# Fitting a minibinder to a bacterial GGDEF domain-containing protein

The covered surface of this bacterial GGDEF domain-containing protein consists of a largely hydrophobic helix face, an adjacent strand and nearby loops, with charged residues toward one end. A 64-residue helical minibinder lies across it. All structures and binding outcomes here are computed, not measured.

Target sequence: MAGVHFGFDNFKQLLELNIGISERLDESRSESFTLLYCDFSTVSQEVIKSSLESVLRTSDSIVNSESDYFFVLPYTDKYGAEIVKNMFRDFFARELDSYMVSYPKDGEKPRQLLEELRDTVSTTYQNDLRCLDKFIQYR

Starting binder: MKTREERILEVMEEYEEKYVELLKGNREAIIEFYENRARYLEENGYLEKAAKSRAIAEELKRQQ

Here is the predicted structure of the unmutated complex.
């Protein structure tokens, strides 16, 4: 069962929708949804596609820029997102460069979430995630 | 009093059109969206809603 694949240019709007859903549910949760980044650069497109079908829930959303994959996991804290990451790790039989940010704990707006993600991945894995610059450089 | 699952379903229905708008121009992704919705609804016992969602996906497939 695969999540739904959105266009990368709609990533900010996708995050805004998930923030709106969290606000509509009116739950006092520090991790209402989690954004999971994974580097799939060492995995073939065919294997990536199979992994998405095996790992993701129907409610999950996917965007990617080349091999940089981003998963919006609604109703999921970092503990739950770690399970998803480990399922990908097990499917590929290898460790993956990854990082997680959760709304609202790590940021209340798309820019804040994406900026932390880019900055941490850049310093940790030497991947600048320049694909995210267009969502961060605007006010 | 509604359960958390019932509240999530209501919000999913409320936001359905906004998700589909983000997929505008990508027929395959819209088909996947409705198929995924149908499976979620079936798993949670909402068989009539699941059938409606699946019918939309099937109609979109026929237009290819």

Each mutant is made from, and compared with, the best design so far, called the incumbent. Residues belong to the binder unless marked as the target's.

## Leu23→Tyr

Leu23, in helix 1, rests against target strand residues Val4 and Phe6. Does tyrosine here strengthen binding?

Prediction: No, binding gets far weaker. No reliable bound arrangement emerges, perhaps because the larger, more polar side chain fits poorly against the strand.

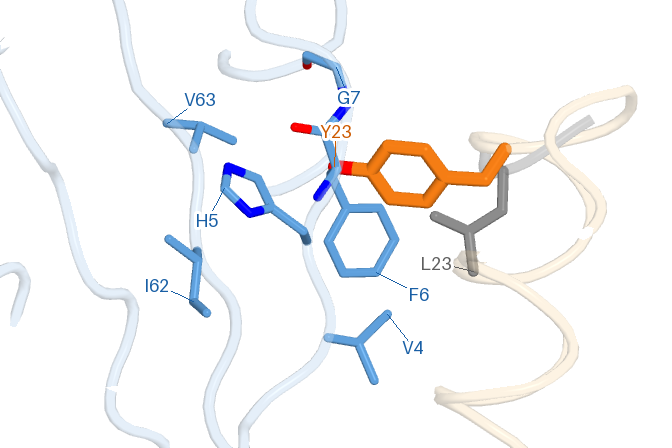
Leu23→Tyr overlaid on the earlier pose near target Val4 and Phe6, with the old side chain gray, the new orange and target residues blue. The close-ups each come from a single predicted structure, whose polar contacts are dashed; only those that persist from model to model count as bonds in the text.

## Arg7→His + Glu14→Phe

In helix 1, Arg7 forms a salt bridge with target Glu27 and touches target Leu25, hydrogen-bonding to its backbone. Glu14 pairs with target Arg24. How would this mutant fare?

Prediction: Likely worse than the incumbent. His7 still touches target Leu25, and Phe14 target Arg24, but the salt bridges and hydrogen bond disappear, plausibly explaining the decline.

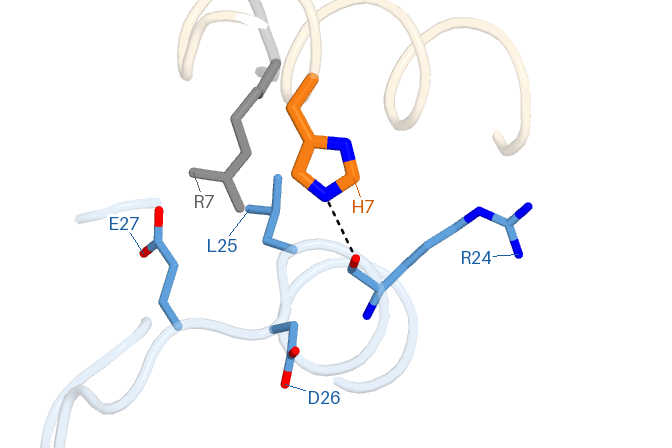
Arg7→His beside target Leu25 and Glu27.

## Tyr19→Ala + Asn36→Gln

Tyr19, in helix 1, contacts target Phe6, Leu14, Leu17 and Ile21 and hydrogen-bonds to target Asn18. Asn36, in helix 2, bonds to the target's Ala2 backbone and touches its Val4 and Thr58. Are these substitutions worth keeping?

Prediction: No, binding declines sharply. The binder cannot be placed reliably. Losing the ring may leave a cavity, though either substitution could contribute.

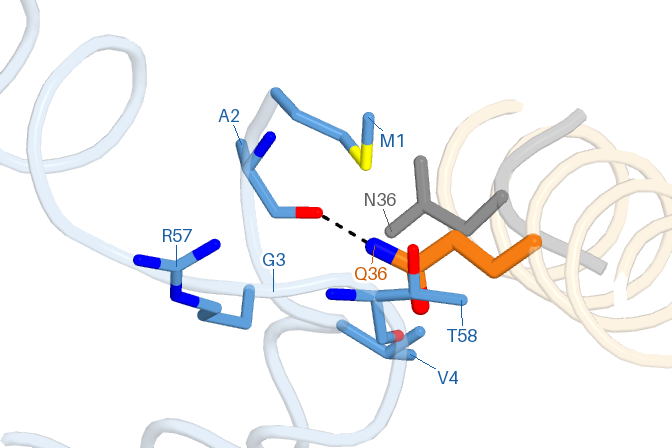
Asn36→Gln beside target Ala2, Val4 and Thr58.

## Phe33→Asn + Glu43→Ile

In helix 2, Phe33 leans on target Val4, while Glu43 grazes target Met1. Would these substitutions hurt binding?

Prediction: Yes, they are expected to hurt. Asn33 still meets target Val4, Ile43 has no lasting partner, and Glu14 stops packing against target Arg24. A polar amide may cover valine less well.

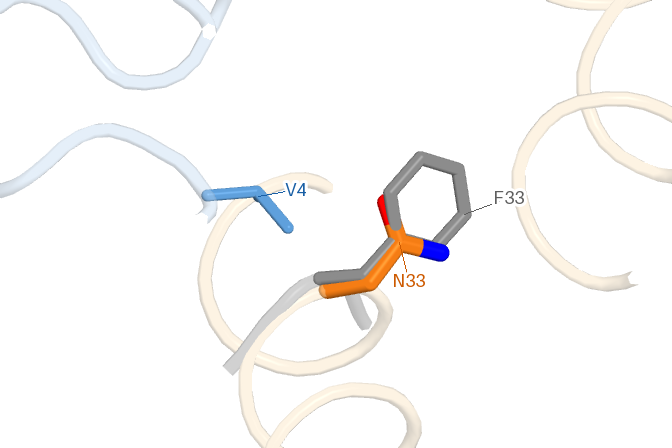
Phe33→Asn beside target Val4.

## Val11→Leu + Gly25→Asp + Asn36→Glu

Val11, in helix 1, sits against target Ile21, Arg24 and Leu25. Loop residue Gly25 has no regular partner, and Asn36 bonds to the target's Ala2 backbone. Does this mutant bind more tightly or more loosely?

Prediction: More loosely. Leu11 keeps the same neighbours, Asp25 stays unengaged, and Glu36 touches only target Met1. Arg4 and Glu5 reach target Tyr75, but losing the hydrogen bonds from position 36 and from Tyr15 to the target backbone may outweigh such gains.

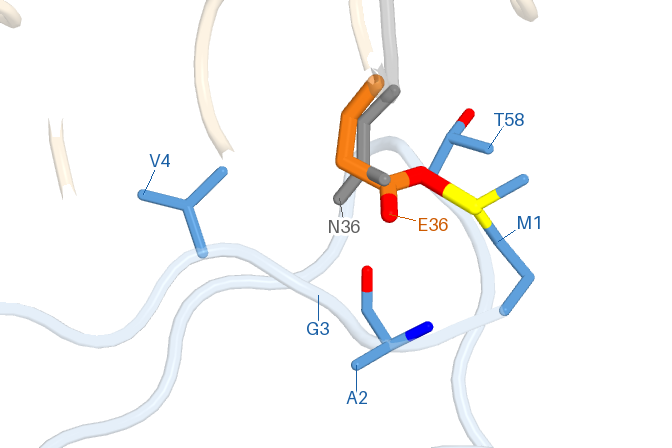
Asn36→Glu beside target Met1, Ala2 and Thr58.

## Arg39→Ile

Arg39, in helix 2, touches target Met1. How does isoleucine compare in affinity?

Prediction: It outperforms the incumbent and is carried forward. Ile39 rests on target Thr58, and Asn36 gains a hydrogen bond to that residue's backbone. The compact, nonpolar side chain may let helix 2 settle against this loop.

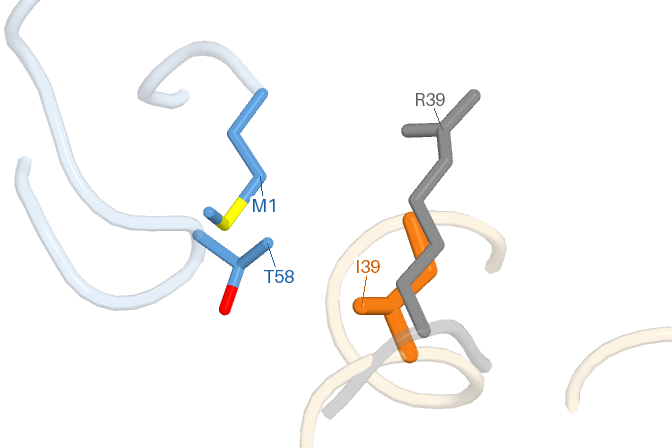
Arg39→Ile beside target Met1 and Thr58.

## Tyr19→Met

Tyr19 spans target Phe6, Leu14, Leu17, Asn18 and Ile21. Does methionine strengthen binding?

Prediction: No, binding gets much weaker. Met19 retains only target Phe6 and Leu17. Farther away, Arg7 releases target Leu25 and Arg4 stops packing against target Glu27, suggesting that helix 1 sits differently.

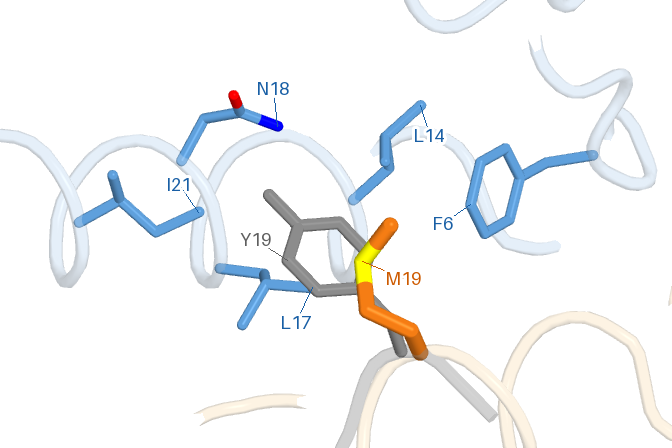
Tyr19→Met among target Phe6, Leu14 and Leu17.

## Lys18→Pro + Tyr19→Met

Lys18, in helix 1, touches target Leu17, beside Tyr19's hydrophobic cluster. How would the binder fare with both replaced?

Prediction: Likely better, and this pair joins the incumbent. Pro18 keeps target Leu17, while Met19 contacts target Phe6, Leu14 and Leu17. Since methionine alone fares badly, proline changes its effect, possibly by bending the helix so that Met19 reaches target Leu14.

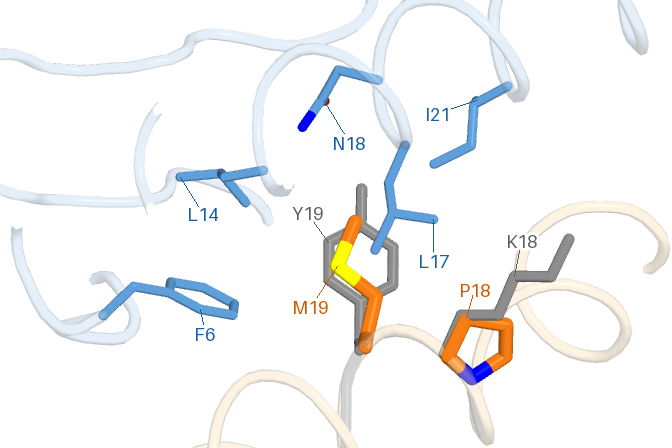
Lys18→Pro + Tyr19→Met near target Phe6, Leu14 and Leu17.

## Tyr15→Phe + Glu32→Gln

Tyr15, in helix 1, covers target Leu17, Gly20 and Ile21, hydrogen-bonding to the glycine's backbone. Glu32, in helix 2, touches target Val4. Is this pair worth adopting?

Prediction: Not especially; binding barely changes, and the incumbent stays. Phe15 loses the hydrogen bond but adds contact with target Arg24, perhaps compensating. Gln32 only skims target Ala2, Gly3 and Val4.

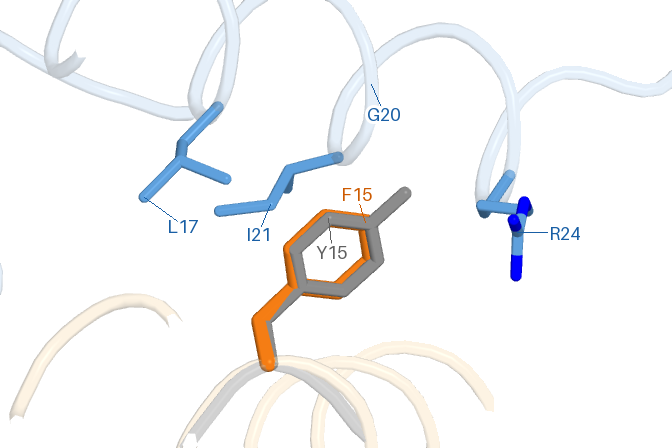
Tyr15→Phe beside target Gly20 and Arg24.

## Leu9→Val + Glu32→Gln + Lys52→Arg

Glu32 touches target Val4, whereas Leu9 in helix 1 and Lys52 in helix 3 lack persistent target contacts. Would these substitutions hurt?

Prediction: No, they should help, and all three are carried forward. Val9 and Arg52 remain unengaged, and Gln32 merely brushes the target, so the contacts do not explain the gain.

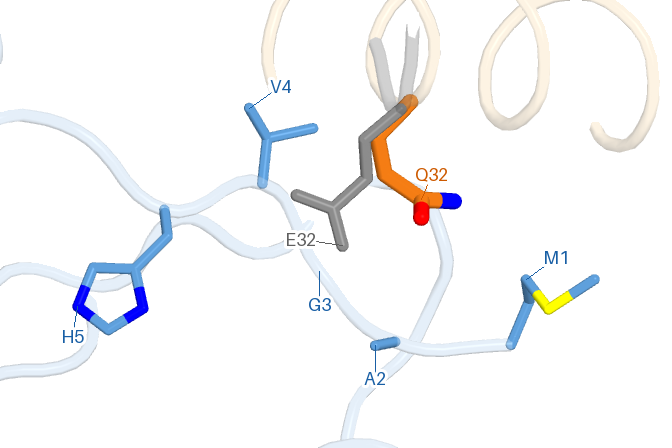
Glu32→Gln beside target Ala2, Gly3 and Val4.

## Arg4→His + Arg7→Gly + Phe33→Trp

Arg4 and Arg7, early in helix 1, form salt bridges with target Glu27, and Phe33 meets target Val4. Is this mutant's binding tighter or looser?

Prediction: Looser. His4 touches target Tyr75, Gly7 scarcely reaches target Leu25, and Trp33 keeps target Val4. The lost charge pairing is a plausible cause.

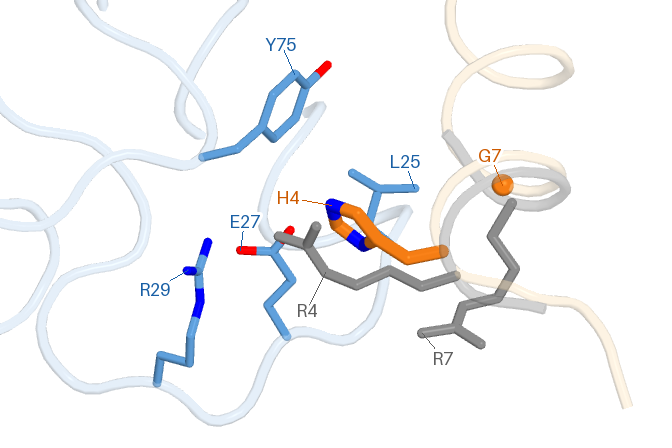
Arg4→His + Arg7→Gly near target Leu25, Glu27 and Tyr75.

## Arg4→Asp + Val11→Gly + Asn36→Ile

Arg4 pairs with target Glu27, Val11 nestles against the target helix, and Asn36 bonds to the target backbone at Ala2 and Thr58. How does this mutant's affinity compare?

Prediction: It falls far short, with no dependable binding geometry. Aspartate may repel target Glu27, glycine removes hydrophobic bulk, and isoleucine's side chain cannot hydrogen-bond. Their effects are not separable here.

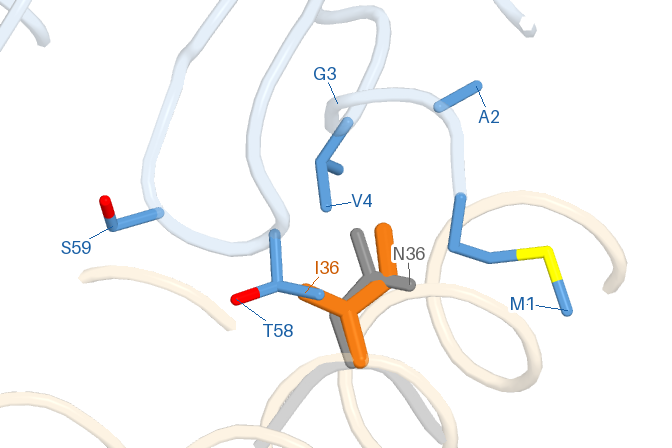
Asn36→Ile overlaid on the earlier pose near target Ala2 and Thr58.

## Met19→Tyr + Leu22→Pro + Leu23→Met

All three helix 1 residues touch target Phe6. Leu22 also contacts target Asn10, Gln13, Leu14 and Leu17, and its backbone hydrogen-bonds to that asparagine. Do these substitutions strengthen binding?

Prediction: No, binding weakens greatly, and the binder's placement is uncertain. Proline may distort the backbone at position 22, although the other substitutions could also matter.

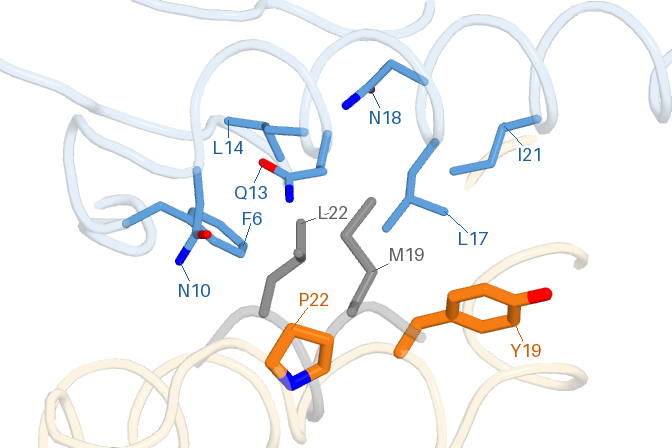
Met19→Tyr + Leu22→Pro overlaid on the earlier pose near target Phe6, Asn10 and Leu14.

## Leu23→His + Gln32→Leu

Leu23 lies against target Val4 and Phe6, while Gln32 grazes target Ala2 through Val4. How would this mutant fare?

Prediction: Likely far worse, with no trustworthy bound structure. Together with the tyrosine mutant, this suggests that polar rings suit position 23 poorly, though Leu32 may contribute.

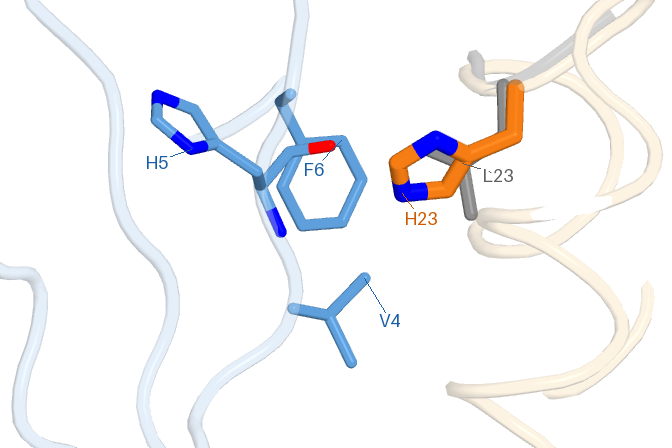
Leu23→His beside target Val4, His5 and Phe6.

## Arg7→Trp + Pro18→Ile

Arg7 engages target Leu25 and Glu27, and Pro18 touches target Leu17. Would these replacements be worth keeping?

Prediction: No, binding declines steeply. Trp7 moves to target Arg24, giving up the salt bridge. Ile18 keeps target Leu17, but Met19 loses target Leu14, consistent with proline helping to position methionine.

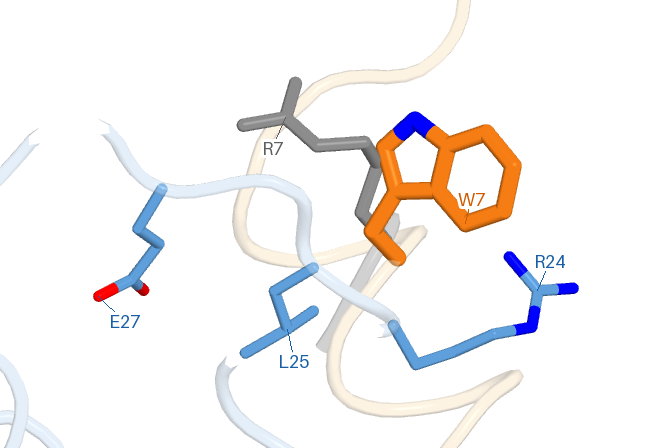
Arg7→Trp beside target Arg24, Leu25 and Glu27.

## Leu22→Tyr

Leu22 sits among target Phe6, Asn10, Gln13, Leu14 and Leu17. Would tyrosine hurt binding?

Prediction: Yes, severely. No convincing complex forms in the model, probably because this enclosed site cannot accommodate the longer, rigid side chain.

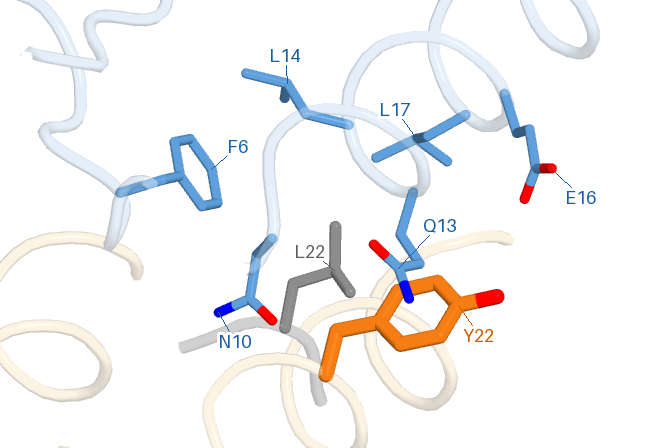
Leu22→Tyr overlaid on the earlier pose near target Phe6, Asn10 and Gln13.

## Tyr15→Leu

Tyr15 now covers target Leu17, Gly20, Ile21 and Arg24, bonding to the glycine's backbone. Does leucine bind more tightly or more loosely?

Prediction: More loosely. Leu15 reaches only target Ile21, Arg7 loses its salt bridge, and Met19 loses target Leu14. A flat ring probably covers the surface around glycine better, which also fits the phenylalanine mutant.

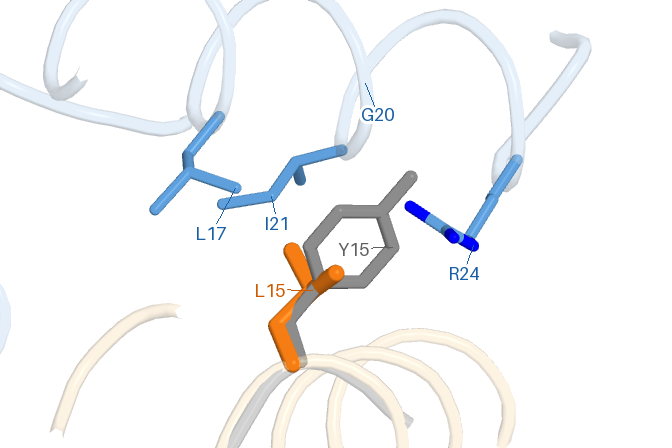
Tyr15→Leu beside target Gly20 and Ile21.

## Glu14→Trp + Tyr15→Val + Met19→Phe

Glu14 pairs with target Arg24, Tyr15 lies over target Gly20, and Met19 meets target Phe6, Leu14 and Leu17. How does this mutant compare?

Prediction: It falls short of the incumbent. Trp14 touches target Gly20 and Arg24, and Phe19 adds target Ile21. However, Val15 retains only target Ile21, and Phe33 leaves target Val4. Losing the ring at position 15 may again be costly.

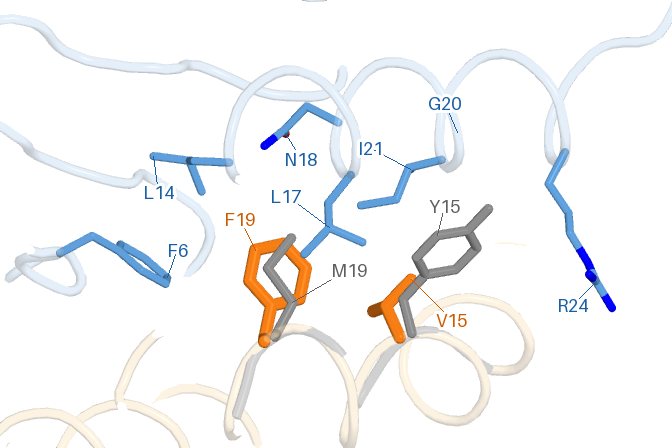
Tyr15→Val + Met19→Phe near target Phe6, Leu17 and Ile21.

## Glu14→Lys

Glu14 forms a salt bridge with target Arg24. Does reversing its charge strengthen binding?

Prediction: No, binding stays about the same, and the incumbent remains. Lys14 still lies against target Arg24 despite their like charges, suggesting that this salt bridge contributes little.

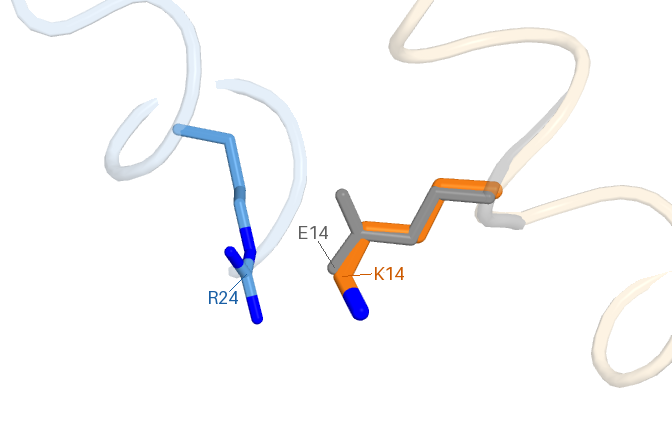
Glu14→Lys beside target Arg24.

## What this target wants from a binder

The best design carries Leu9→Val + Lys18→Pro + Tyr19→Met + Glu32→Gln + Arg39→Ile + Lys52→Arg. It is predicted to bind far better than the starting binder, with a confidently modelled interface.

Final binder: MKTREERIVEVMEEYEEPMVELLKGNREAIIQFYENRAIYLEENGYLEKAARSRAIAEELKRQQ

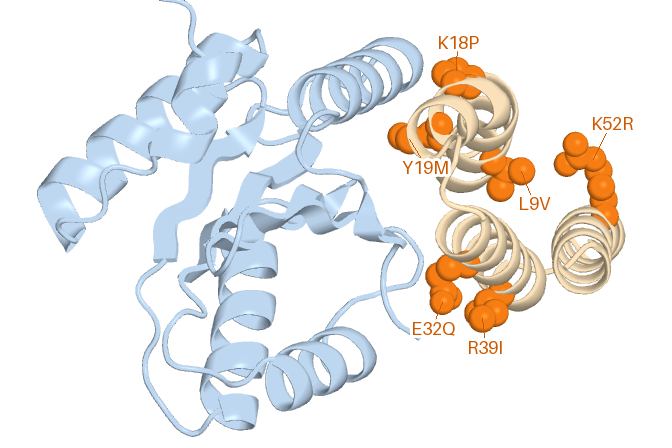
The final complex, with the target pale blue, the binder pale orange and substituted side chains as orange spheres.

The predictions favor a hydrophobic stripe along helix 1: Ile8 and Val11 against target Leu25, an aromatic ring at position 15 over target Gly20, and leucines at 22 and 23 around target Phe6. Methionine at 19 is favored only alongside Pro18.

At the edges, they favor arginines at 4 and 7 near target Glu27 and a hydrogen-bonding asparagine at 36, although that evidence comes from combined substitutions. Isoleucine suits position 39 beside target Thr58, while position 14 tolerates either charge.

They argue against bulky or polar rings at 22 and 23, smaller aliphatic side chains at 15, and treating positions 18 and 19 as independent choices.